Editing a minibinder against 4-oxalocrotonate tautomerase

Target, 4-oxalocrotonate tautomerase from Pseudomonadota: MAHHNRRTPSHTSQTRRRHMPTLRVELLEGRTPEQKKALVRALTQAVVDTLGSKPESVDVLLFDIKRQDWATGGQLWSERS

Starting binder, 74 residues: PPDDRLRADLSVDDEGTFTLRVNGQEVLRAKPDDPRDQVTREGNVVRFYWPDKPEEKIIKADADGDVLTLSIIN

Modelled complex:
């Protein structure tokens, strides 16, 4: 089965919202609201400029993750000094 | 044929500055603040770290169809 969401086997195609590029951003906690706004704007503009998307059609999801909830190499970031 | 998938590219220049591009458009540029910082790249993962510090800056990009996932650690 091909992994093409523009192909015939779309299984939820009855009524579909406008196609929206989606950026998922996993952030370790510590960014300010201002930094998050700036990041969202830069990512959105890049998609608009390259795909011709309207800004309102670009989804950016920020997942702000606590140090106690993110592990690298088997160690939580809360365990690092 | 046209490709409307999201793509991310991470590059590091010879001065240690990394650039994240989404579909060729620069969206993030960072240079290590400490001249002793180490910058490494393995595929779509760029790491900044000082060996004597607990902190590490990691940027990872992964694309699947029209969804781009970015992971940003300090």

The target site comprises a strand (T22 to L28), flanking loop residues including H19 and R31, a helical face (L39 to L51), and a patch around W70 and W77. All structures and binding effects here are computed, and only experiments could confirm them. Each step edits the baseline, the best binder so far.

1. Q: The starting binder has no reliable pose, so its contacts are unknown. What do L68->W and T69->H, in its strand 7, do? A: They are predicted to be damaging. The pose stays uncertain, leaving no contacts to explain why.

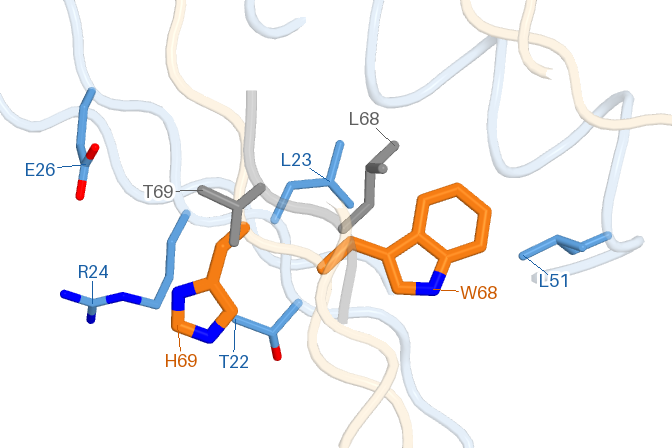
L68->W and T69->H near target T22, L23, R24 and E26, with old side chains gray, new ones orange and target residues blue. The close-ups each come from a single predicted structure, whose polar contacts are dashed; the text follows the consensus of the predictions, so the two can differ.

2. Q: What about the loop edits L6->N and P54->S, also at positions without known contacts? A: They are computed to be unfavorable. No dependable placement emerges, and the cause is unclear.

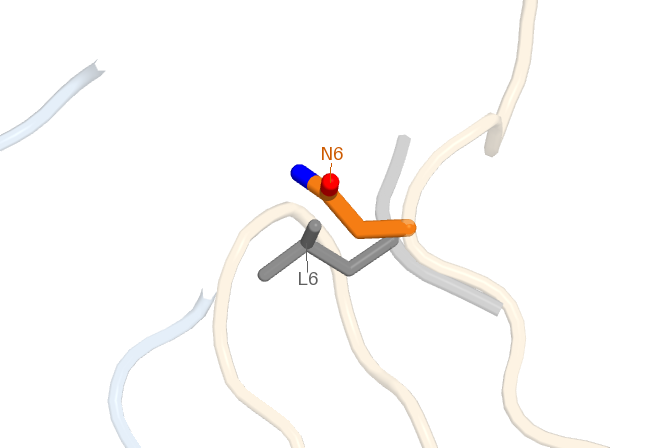
L6->N, with the old binder laid onto the new pose.

3. Q: With the baseline still unplaced, how do T69->M and I72->V fare in strand 7? A: They are predicted to be damaging. This variant also lacks a trustworthy pose to interpret.

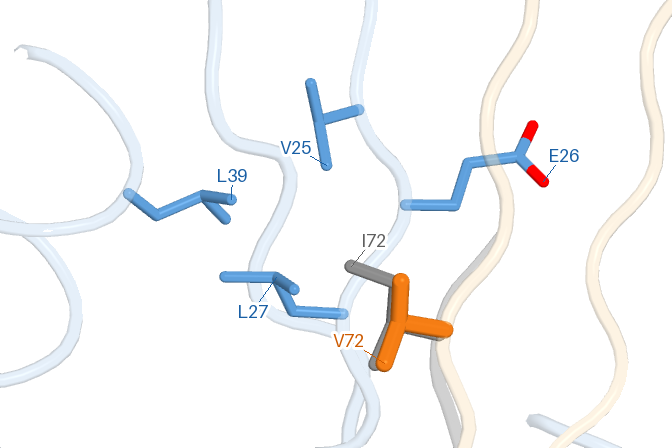
I72->V near target V25, E26, L27 and L39.

4. Q: Binder loop residues W50 and D66 have no assigned partners. What follows from W50->N and D66->S? A: The modelled interface improves greatly, and both edits enter the baseline. Binder S66 forms a backbone hydrogen bond with target T22, while N50 makes no lasting contact. Removing a charge may help the neighboring strand 7 pair with the target strand, but losing the tryptophan could also matter.

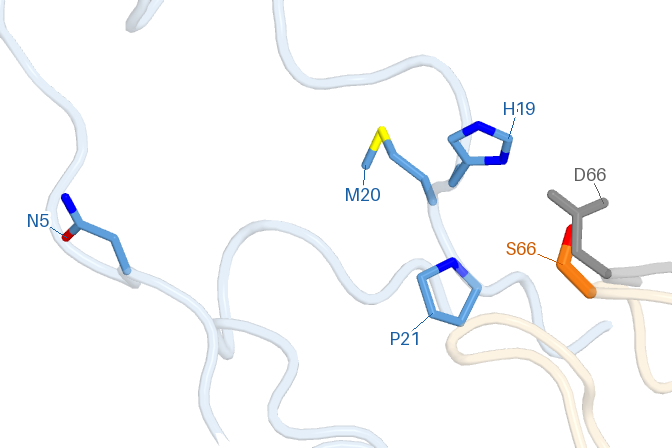
D66->S near target H19, M20 and P21.

5. Q: In binder strand 2, F18 has no stable target contact, and V22 grazes target L43, A46 and T50. What do F18->A and V22->I do? A: They are predicted to be advantageous and are kept. I22 additionally brushes target L23, although binder L70 stops packing against target L43. Isoleucine may fill this nonpolar patch better, though its effect cannot be separated from that of F18->A.

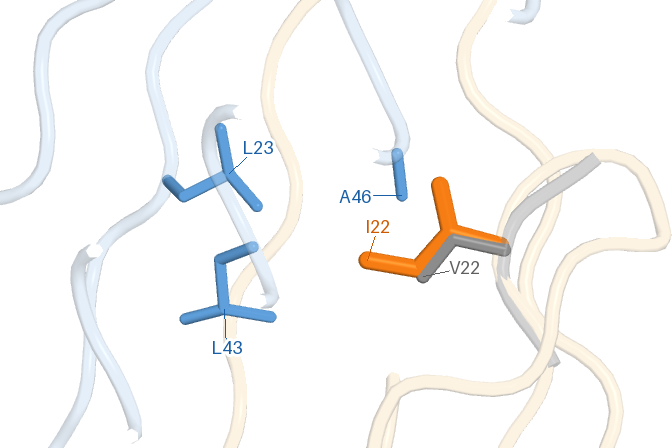
V22->I near target L23, L43 and A46.

6. Q: Binder T69 skims target R24 and E26, while I73, also in strand 7, rests on target L28, W70 and W77. How do T69->D and I73->W fare? A: They are computed to be strongly unfavorable. The pose becomes unreliable. Tryptophan may crowd the aromatic patch, or aspartate may repel target E26.

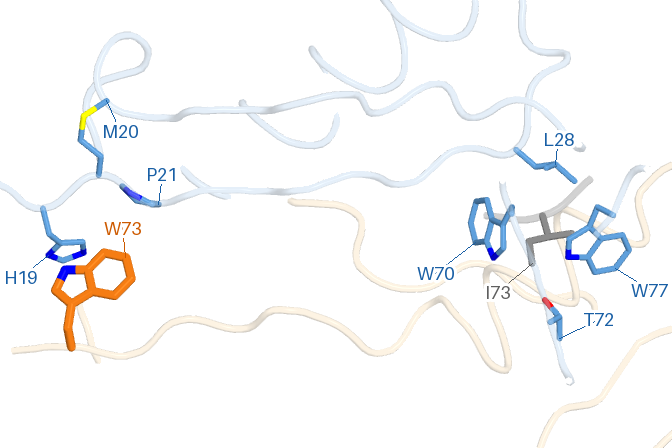
I73->W laid onto the baseline pose, near target L28, W70 and W77.

7. Q: Binder S71 hydrogen-bonds to target E26 and, like I73, lies against target W70. What happens with S71->P and I73->M? A: The modelled interface deteriorates sharply, and no credible pose remains. Proline lacks both serine's hydroxyl and a backbone NH, so it plausibly disrupts strand 7, though methionine may contribute.

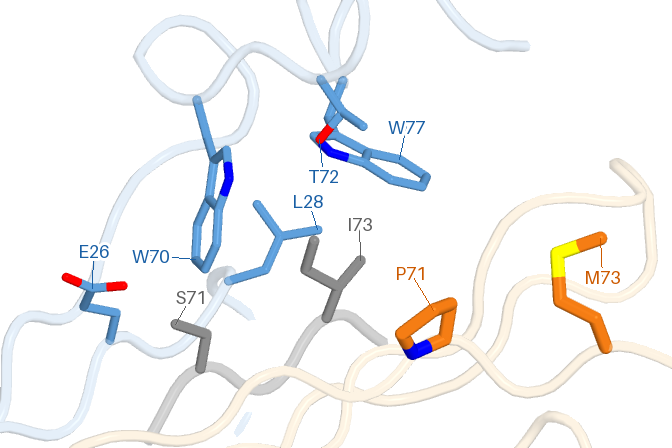
S71->P and I73->M laid onto the baseline pose, near target E26, L28, W70 and W77.

8. Q: Binder Q25 (strand 3) meets target A46 and hydrogen-bonds to D49. Binder E56 (loop) grazes target W77 and R80, I58 (strand 6) leans on target W77, and terminal N74 has a backbone hydrogen bond to target R31. What do Q25->Y, E56->D, I58->L and N74->Q do? A: They are predicted to be very damaging. Y25 contacts target Q45 and A46 but loses D49, L58 leaves target W77, and Q74 only brushes target R31. These losses apparently outweigh a salt bridge from D56 to target R80 and new packing of binder V27 against target A42.

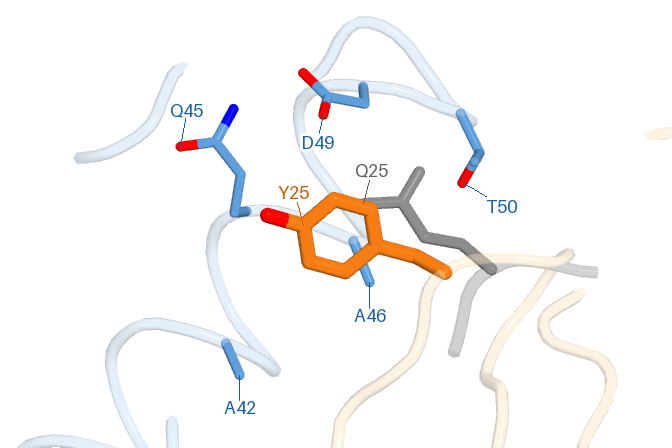
Q25->Y near target Q45, A46 and D49.

9. Q: Binder V27 (strand 3) sits against target L43, I58 against target W77, and N74 bonds to target R31. Binder I72 pairs its backbone with target E26 and L28 and contacts L27 and R31. What about V27->I, I58->A, I72->R and N74->F? A: They are computed to be highly unfavorable. The binder can no longer be placed reliably. Arginine beside the target's nonpolar L27 and positive R31 is one plausible cause among four edits.

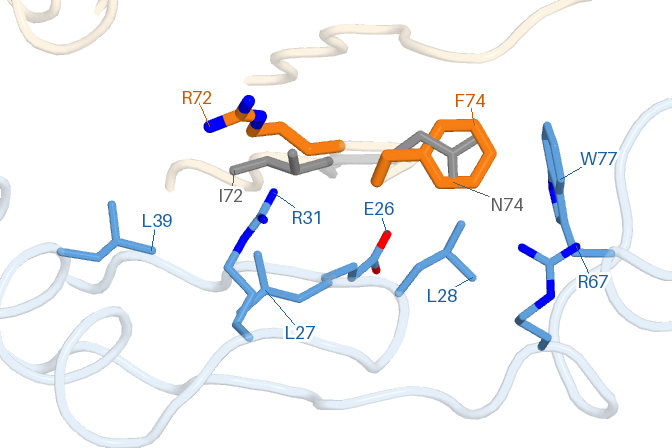
I72->R and N74->F near target E26, L27, L28 and R31.

10. Q: Binder I58 and I73 both press on target W77. How do I58->E and I73->M fare? A: The modelled interface deteriorates greatly. M73 retains target L28, W70 and W77, but E58 has no persistent contact. Losing nonpolar cover on W77 is a likely cost, and flexible methionine may also fit less snugly.

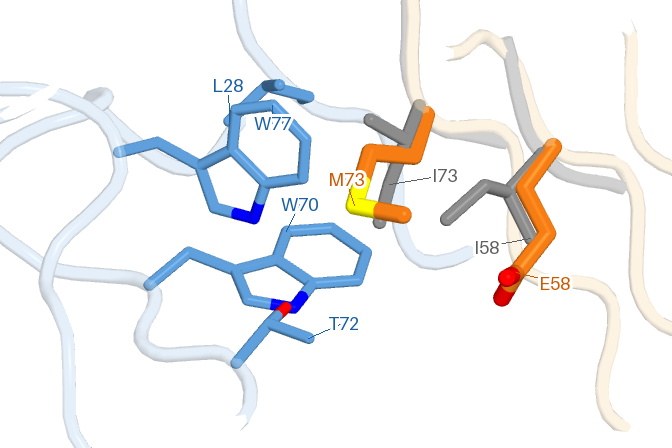
I58->E and I73->M near target L28, W70 and W77.

11. Q: Binder A8 (strand 1) has no regular partner, while Q25, V27 and N74 engage target D49, L43 and R31, respectively. What do A8->P, Q25->R, V27->A and N74->D do? A: They are computed to be favorable, and all join the baseline. R25 forms a salt bridge with target D49 and lies along A46 and T50, while D74 forms one with target R31. P8 stays out of steady contact, and A27 skims the helix. Binder I22 and L70 now pack against target A46 and L43, respectively, although binder N23 loses its hydrogen bond to target T50. Charge pairing and a closer helix fit probably help, but no edit is isolated.

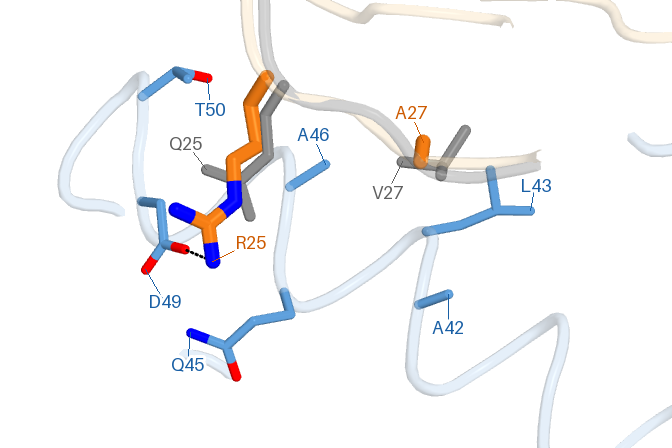
Q25->R and V27->A near target L43, A46, D49 and T50.

12. Q: Binder A27 lightly touches target A42, L43 and A46, and S71 engages target E26 and W70. What follows from A27->M and S71->N? A: They are predicted to be severely damaging. N71 keeps serine's contacts, M27 presses on target L43 and A46, and binder S66 gains a hydrogen bond to target H19. However, binder L6 and I22 lose their packing against target V47 and A46, suggesting that methionine props the binder off the helix.

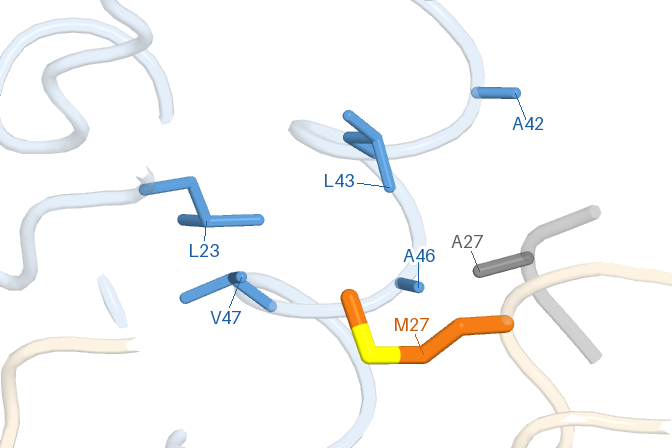
A27->M near target A42, L43, A46 and V47.

13. Q: Binder G16 (strand 2) has no lasting target contact, and I73 rests on target W70 and W77. What do G16->K and I73->P do? A: The modelled interface deteriorates markedly. K16 finds no partner, P73 keeps both tryptophans, and binder L28 gains target L39 and L43. Yet binder D74 loses its salt bridge to target R31, perhaps because proline redirects the end of the strand.

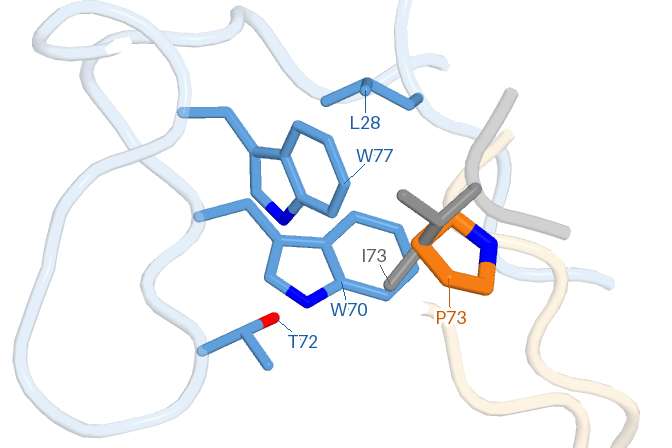
I73->P near target L28, W70 and W77.

14. Q: In strand 7, binder V67 lies against target R24, while L70 pairs its backbone with target R24 and E26 and contacts V25 and L43. How do V67->E and L70->E fare? A: They are computed to be strongly unfavorable, and the pose becomes uncertain. Burying a charge against target V25 and L43 probably costs more than any attraction to R24 could repay.

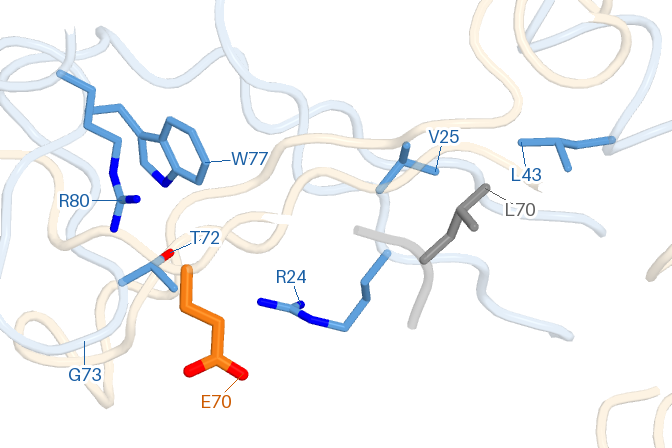
L70->E laid onto the baseline pose, near target R24, V25 and L43.

15. Q: Binder R5 (loop) grazes target L51, and binder E26 (strand 3) grazes target A46. What about R5->F and E26->K? A: They are predicted to be tolerated, with little net change, so the baseline stands. Both contacts remain marginal, which may explain the indifference. Elsewhere, binder L6 trades target L51 for L23, and binder L28 gains target L39 and L43.

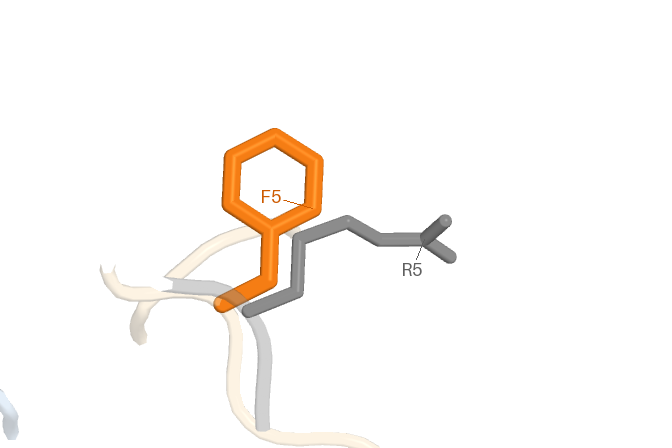
R5->F on the binder.

16. Q: In the binder's loops, P54 brushes target S81, and S66 has its backbone bond to target T22. What do P54->H and S66->I do? A: The modelled interface deteriorates. H54 has no consistent contact, while I66 keeps the bond. The contacts explain little, though either edit might alter a loop's preferred shape.

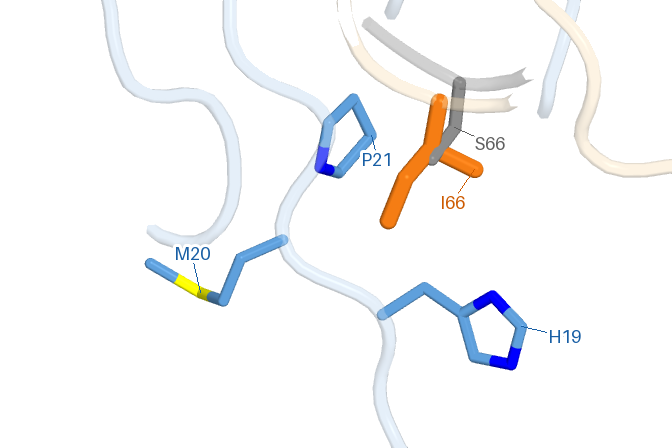
S66->I near target H19, M20 and P21.

17. Q: Binder loop residue D3 just reaches target L51, and S66 pairs with target T22. What happens with D3->W and S66->H? A: They are predicted to be very damaging. W3 still only grazes target L51, while H66 keeps the backbone bond, contacts target H19 and P21, and hydrogen-bonds to H19. These added contacts do not account for the decline, and either edit could be responsible.

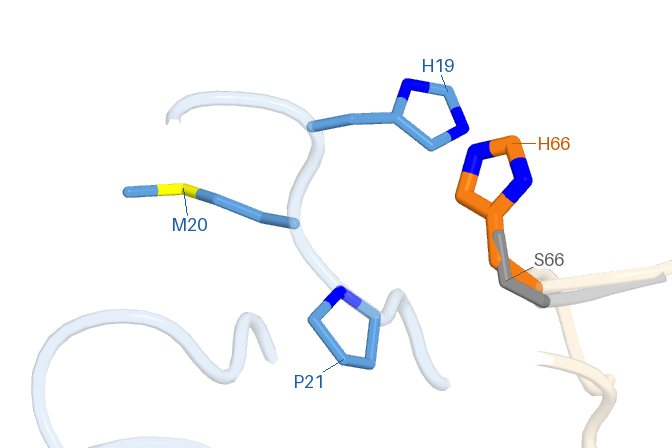
S66->H near target H19, M20 and P21.

The best design overall comes from step 11 and carries A8->P, F18->A, V22->I, Q25->R, V27->A, W50->N, D66->S and N74->D. Its interface is confidently modelled, and it is computed to be far more favorable than the start.

Final binder: PPDDRLRPDLSVDDEGTATLRINGREALRAKPDDPRDQVTREGNVVRFYNPDKPEEKIIKADADGSVLTLSIID

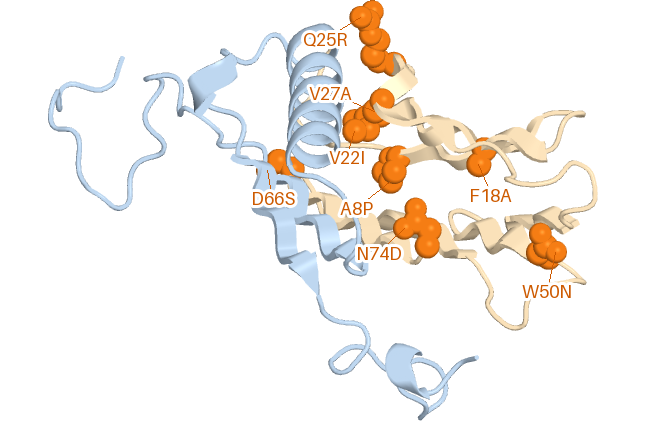
The final complex, with the target pale blue, the binder pale orange and side chains that differ from the start as orange spheres.

The predictions favor a binder that pairs with the target strand, using backbone hydrogen bonds from binder positions 66, 68, 70 and 72 to target T22, R24, E26 and L28. Nonpolar binder L68, L70 and I72 cover target L23, V25 and L27, while binder S71 offers a hydrogen bond to target E26. Isoleucines at binder 58 and 73 suit the tryptophan patch, and binder L6 and I22 suit the helix, with a small residue at 27 apparently leaving them room. Complementary charges complete the interface: binder R25 faces target D49, and binder D74 faces target R31.

Because edits came in groups, the warnings are inferences. The predictions disfavor proline in the pairing strand, charge at binder 58, 70 or 72, replacing I73, and extra bulk at binder 27 or 66, even when that bulk adds contacts.